The target is a phage regulatory CII family protein from Desulfovibrionaceae.

Target sequence: MRETVTRITQNMVLGARQSKWVAEQIGKPYPTMMRELNPYDQSAKLGADTLLEIMRVTRDISALEFMAKELGYQLAPVESRKASGLGEE

Starting binder sequence: SILADILNKARVKKIMKLVAEFIKTGDPKVEEKIASIFRGLYPDTQGDVVDMVSNMDNPNAKKLAKALKEVVKEQQ

Co-folded model of the target and the binder:
Amino acid sequence: MRETVTRITQNMVLGARQSKWVAEQIGKPYPTMMRELNPYDQSAKLGADTLLEIMRVTRDISALEFMAKELGYQLAPVESRKASGLGEE
Amino acid sequence: SILADILNKARVKKIMKLVAEFIKTGDPKVEEKIASIFRGLYPDTQGDVVDMVSNMDNPNAKKLAKALKEVVKEQQ
């Protein structure tokens, strides 16, 4: 419930085994990122922009999928996926 | 391996729920359960967990961080 998006995002980063690299890629000090990812730290909150960058860097959109589902939506890839520069069919 | 990575993620998820409980209660049974699961984490994930718990600015979190650091030491 409270911090559920944050908890999912925490698992995305900790489970990746590259948490220090993720912090570097998003331009945030590692301790700061880890506090923001802690759903039980009342003084540090995960910002929406930080969440987006984490999903981009980890290539894991689990948090976005959860948010969509909670609001009664499902995700669909953008229409240009087959043509999106990879040359695949 | 992929299975080991999946288990590592599941263990992190379980630990962080138990950490929240321990912070609220200080229950030594919860602390023992955290330590048991923590031993199964990859070493770099153990470090991440210790770092996060150490930064929680809470007396029970400080106790837990100390206990988990001892577990890391024992495994070396």

Every structure here is a model, and every judgment about binding comes from computation, not experiment.

## Design 1: positions 44 and 51

D44→T/D51→N ranks worse than the starting binder, our first template. Both mutations remove a negative charge from the binder's third helix. Neither sequence docks reliably in the model, so contacts cannot explain the difference.

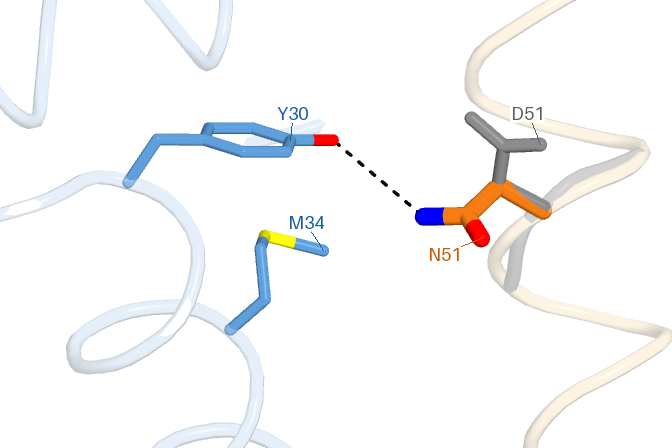
D51→N near target Y30 and M34, with the old binder laid onto the new pose (old side chain gray, new orange, target residues blue). Here and below, any dashes link polar atoms that lie close in one sampled model; the text goes by what most predictions agree on, which may be fewer bonds.

## Design 2: positions 16 and 44

M16→Q/D44→E ranks about level with the template, which stays. The first helix gains a polar side chain and the third a longer acid, but the binder's placement remains uncertain.

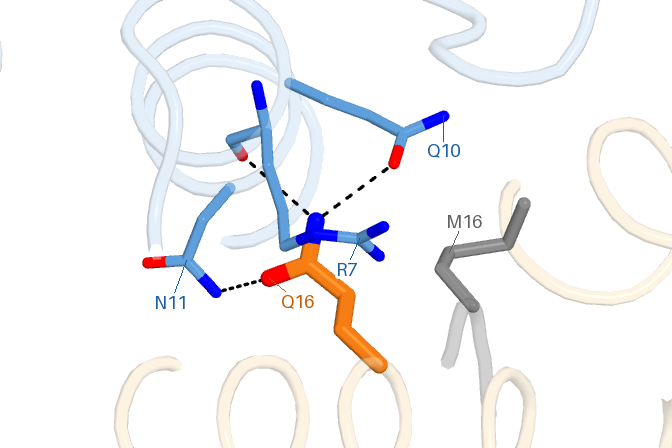
M16→Q with target R7, Q10 and N11.

## Design 3: position 20

With A20→E, the prediction is essentially unchanged. An added acid on the first helix does not settle the binding mode, and the mutation is not kept.

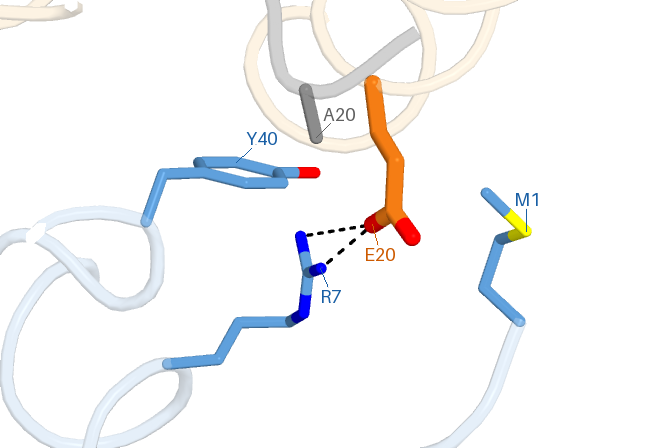
A20→E with target M1, R7 and Y40.

## Design 4: position 42

Y42→E is a poorer predicted binder. An aromatic loop residue becomes an acid, but without a dependable model of the complex the cause stays open.

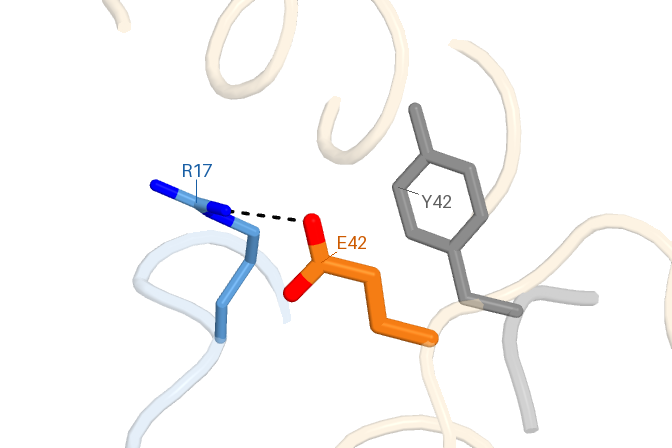
Y42→E beside target R17.

## Design 5: positions 42 and 48

Y42→F/D48→R comes out behind in the prediction. The loop loses a hydroxyl and the third helix has a charge reversed. Docking is still unresolved, and either mutation could be responsible.

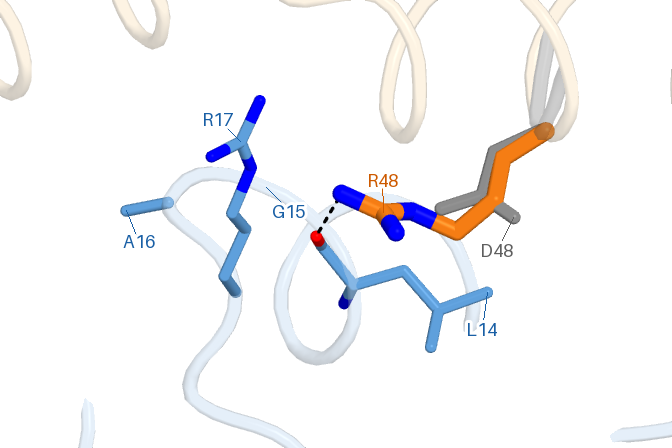
D48→R near target L14, G15, A16 and R17, with the old binder laid onto the new pose.

## Design 6: positions 48 and 56

D48→V/M56→E is expected to be a weaker binder. The pair removes an acid from the third helix and adds one to the following loop, again with no trustworthy contacts to interpret.

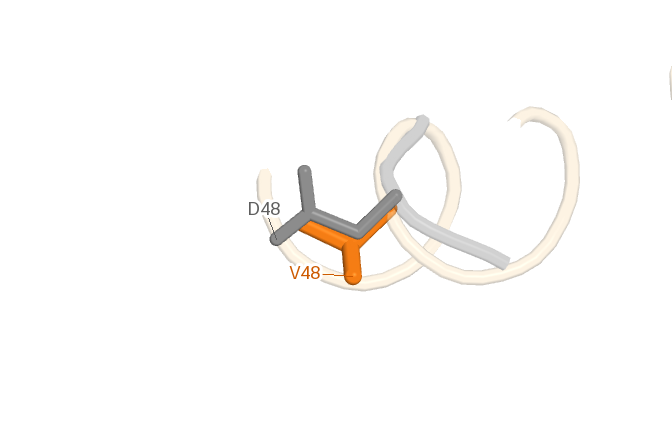
D48→V, with the old binder laid onto the new pose and no target residue close enough to draw.

## Design 7: positions 42 and 55

Y42→E/N55→D ranks worse. Y42→E already falls behind alone, so this says little about the acid at the end of the third helix. The pose remains uncertain.

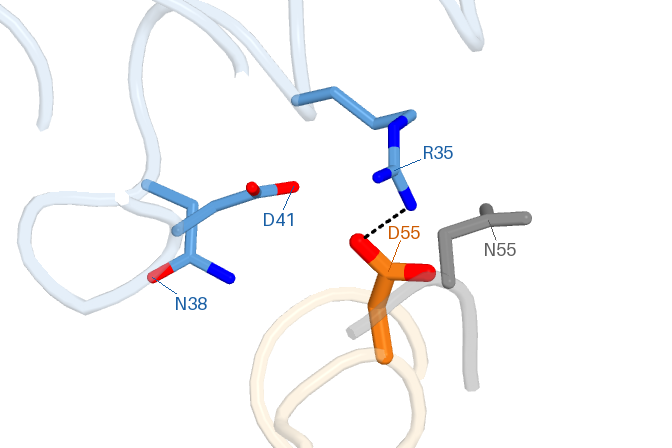
N55→D with target R35, N38 and D41.

## Design 8: position 44

With D44→R, the modelled interaction gets weaker. The charge reversal yields no reliable pose to explain why, and the starting sequence remains the template.

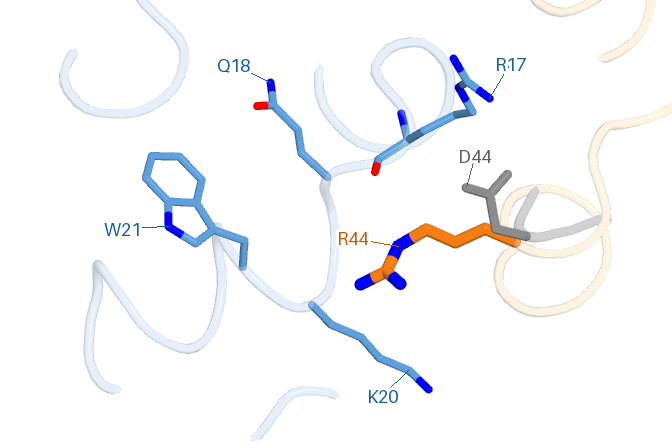
D44→R with target R17, Q18, K20 and W21.

## Design 9: positions 13 and 55

K13→L/N55→M is a far better predicted binder and becomes the template. For the first time the model places the binder with confidence. L13, on its first helix, lies against target R7, while M55, on its third, rests on target P31 and M34.

Both mutations replace a polar side chain with a hydrophobic one. Leucine can cover the aliphatic stem of an arginine, and flexible methionine can mould itself to a nonpolar patch. These contacts plausibly anchor both helices, though the credit belongs to the pair.

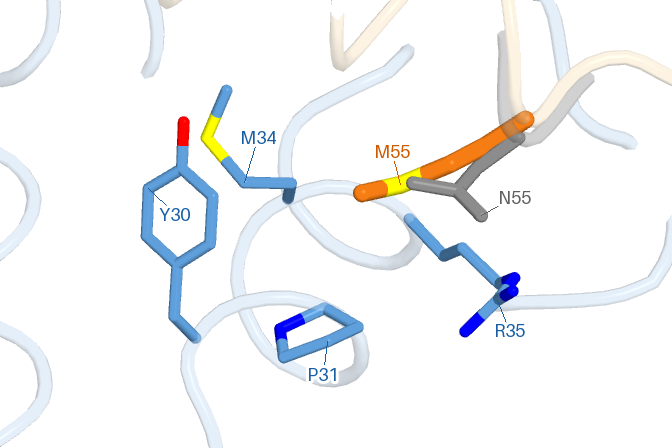
N55→M with target Y30, P31, M34 and R35.

## Design 10: positions 17 and 42

K17→N/Y42→R ranks far worse than the new template. Binder residue 17 trades packing against target R7 for a hydrogen bond to it. Binder Y42 lies against target R17, and the arginine replacing it keeps that contact but brings two positive charges together. Repulsion may contribute, although neither mutation is isolated.

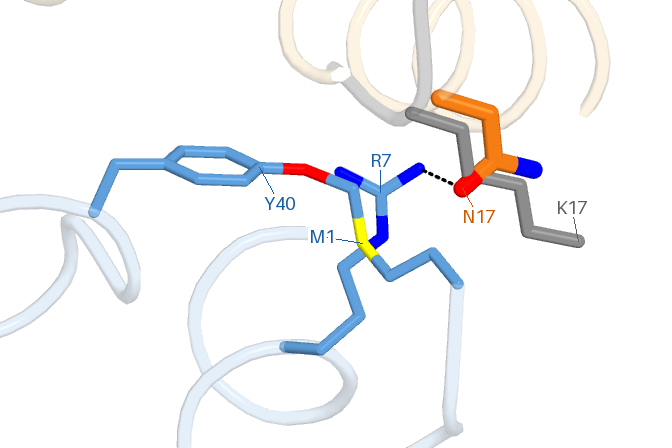
K17→N with target M1, R7 and Y40.

## Design 11: positions 55 and 56

M55→K/M56→E comes out far behind in the prediction, and the binder no longer docks reliably. In the template, M55 covers target P31 and M34, and M56 touches target Y40. Charged groups are costly to remove from water, so they are probably poor substitutes against these surfaces.

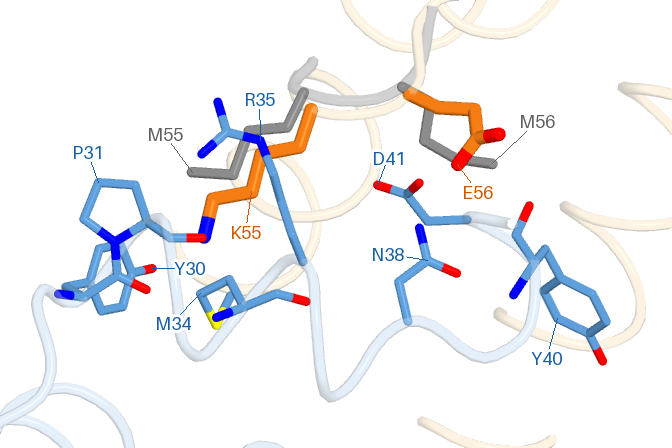
M55→K/M56→E laid onto the earlier design's pose, with target Y30, P31, M34, R35, N38, Y40 and D41.

## Design 12: positions 17 and 55

Under K17→N/M55→S, the modelled interaction gets much weaker. Binder N17 again hydrogen-bonds to target R7, while the small serine loses target P31 and M34 and only grazes R35. Lost packing is a likely cost, but K17→N also appears in design 10 and may share the blame. A new hydrogen bond does not guarantee a better design.

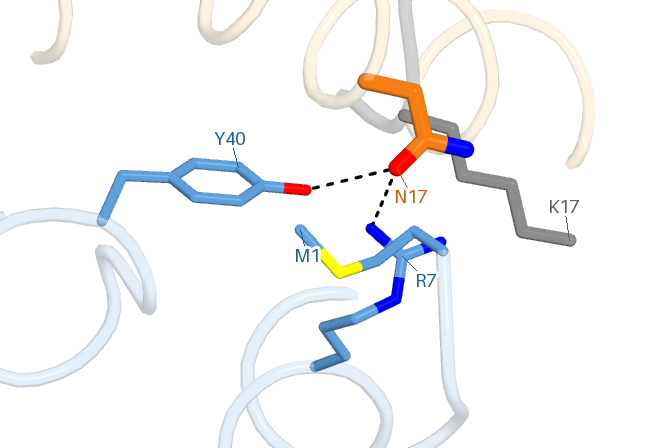
K17→N with target M1, R7 and Y40.

## Design 13: positions 44 and 48

D44→Y/D48→L is expected to be a much weaker binder, and its placement becomes uncertain. In the template, D44 forms a salt bridge with target R17. Binder D48 sits against target L14 and M34 and hydrogen-bonds to S19 and Y30. Leucine is similar in shape to aspartate but cannot make those bonds, so the loss may reflect them, the salt bridge, or both.

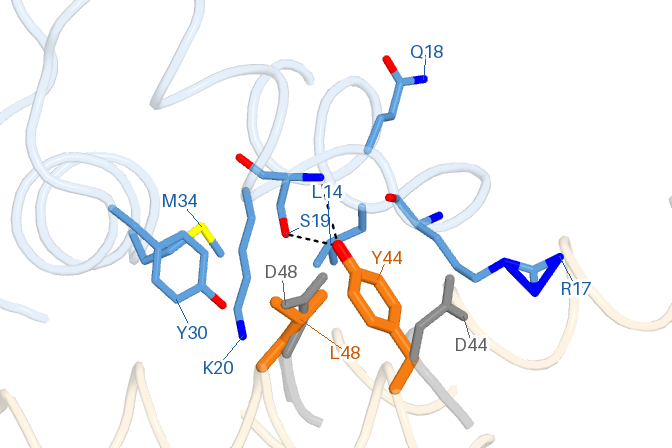
D44→Y/D48→L with target L14, R17, Q18, S19, K20, Y30 and M34.

## Design 14: positions 20 and 55

A20→R/M55→N ranks far worse, with no dependable pose. A bulky arginine replaces the alanine that touches target Y40, and restoring asparagine gives up the methionine over target P31 and M34. L13 is still present, so it cannot secure the pose against these combined changes.

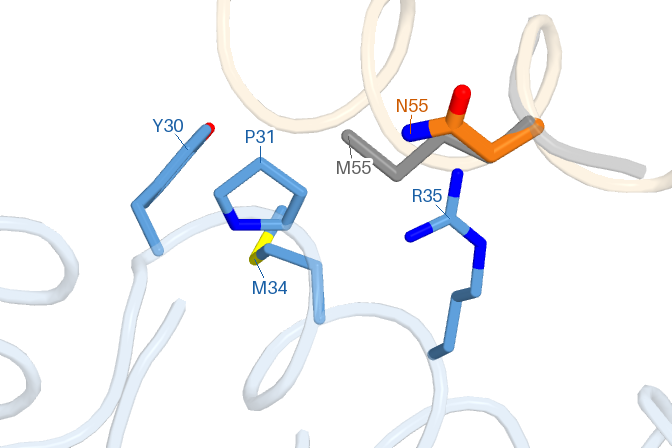
M55→N laid onto the earlier design's pose, with target Y30, P31, M34 and R35.

## Design 15: position 51

D51→V comes out ahead in the prediction and is carried forward. The aspartate touches and hydrogen-bonds to target Y30. Valine gives up that bond but contacts Y30, P31 and M34 together, suggesting that this patch rewards nonpolar coverage more than a polar partner. Asparagine, tried here in design 1, is still polar.

The effects spread. Binder M16 moves from target Q10 to Y40, and binder M52 gains a backbone hydrogen bond with target N38. Binder K9 loses a backbone hydrogen bond with target N11 and a salt bridge with target D60.

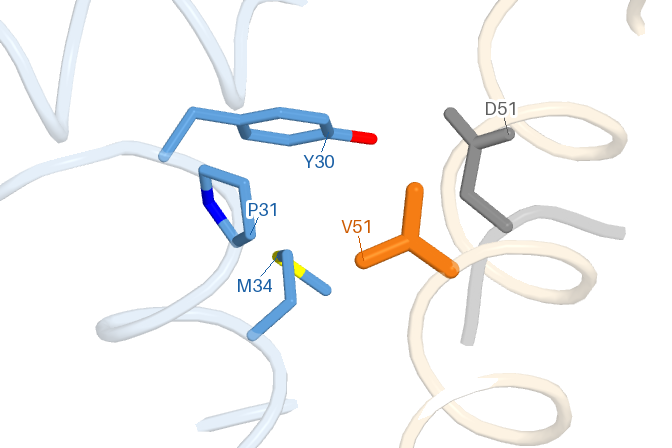
D51→V with target Y30, P31 and M34.

## Design 16: positions 44 and 56

D44→Y/M56→R is a better predicted binder and becomes the template. Binder D44 by now only brushes target R17, whereas tyrosine lies against it, a pairing that suits an aromatic ring and an arginine. Binder M56 touches target Y40 and D41; arginine gives up Y40 but adds a salt bridge with D41. Either mutation may drive the gain.

Elsewhere, binder K9 reaches target L14, and binder L13 reaches target M1 and Y40. Binder A20, Y42 and M52 lose contact with target Y40, R17 and Q10, respectively. Tolerance of Y44 here points toward D48→L as the problem in design 13, although the templates differ.

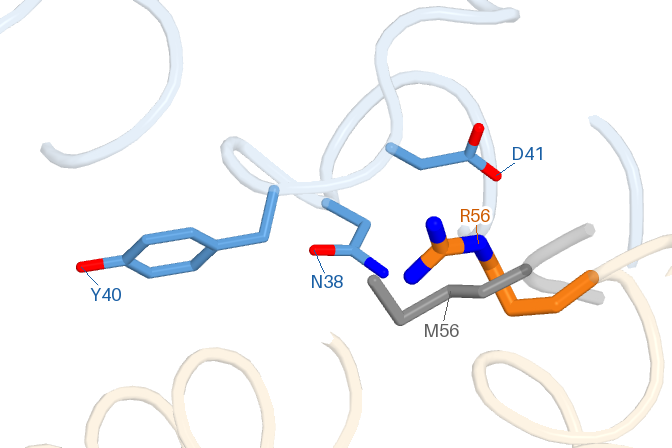
M56→R with target N38, Y40 and D41.

## Design 17: position 55

M55→W ranks far worse and is not kept. Methionine in this template contacts target P31 and R35, whereas tryptophan meets M34, N38 and P39, and the pose shifts. Binder M52 regains target Q10, but binder K9, L13 and M16 lose target L14, M1 and N38, respectively. The rigid ring seems too large for the site, so hydrophobicity alone is not enough.

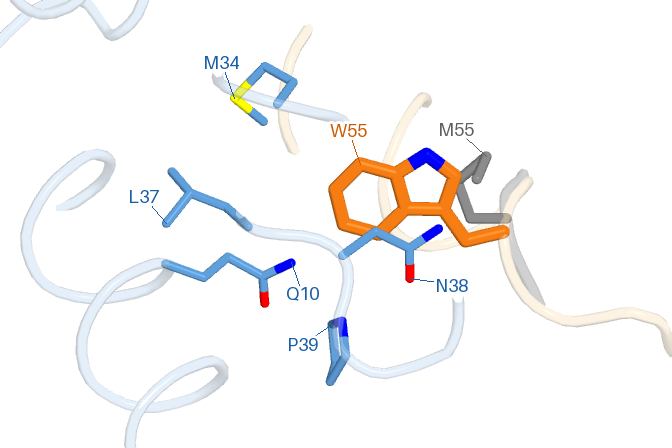
M55→W near target Q10, M34, L37, N38 and P39, with the old binder laid onto the new pose.

## What the target asks of a binder

Design 16 is the best overall. It carries K13→L/D44→Y/D51→V/N55→M/M56→R, ranks far better than the start and has a confidently modelled interface.

Final binder sequence: SILADILNKARVLKIMKLVAEFIKTGDPKVEEKIASIFRGLYPYTQGDVVVMVSMRDNPNAKKLAKALKEVVKEQQ

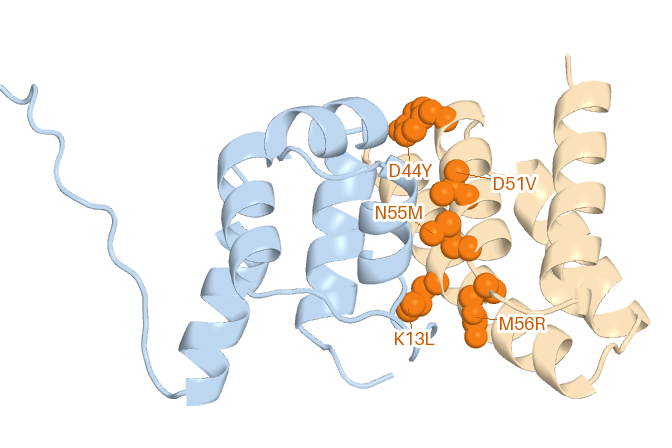
The final complex, target pale blue and binder pale orange, with side chains that differ from the start as orange spheres.

The predictions favor nonpolar side chains of moderate size over the target's helical patch of Y30, P31, M34 and R35. Binder V51 and M55 cover it, while M52 bridges target M34 and N38. On the binder's first helix, hydrophobic L13 meets target M1, R7, P39 and Y40, with M16 and K17 also against Y40. Binder K9 and V12 cover target L14.

Polar and aromatic groups appear to suit places where they have matching partners. The best model keeps binder D48 hydrogen-bonded to target S19 and Y30, sets aromatic Y44 against target R17, and pairs positive R56 with target D41.

The predictions disfavor tryptophan at binder position 55. With less certainty, because these mutations come in pairs, they also argue against small or charged residues there, replacing D48, shortening K17 to asparagine, an acid at position 56, and a positive charge at position 42 beside target R17.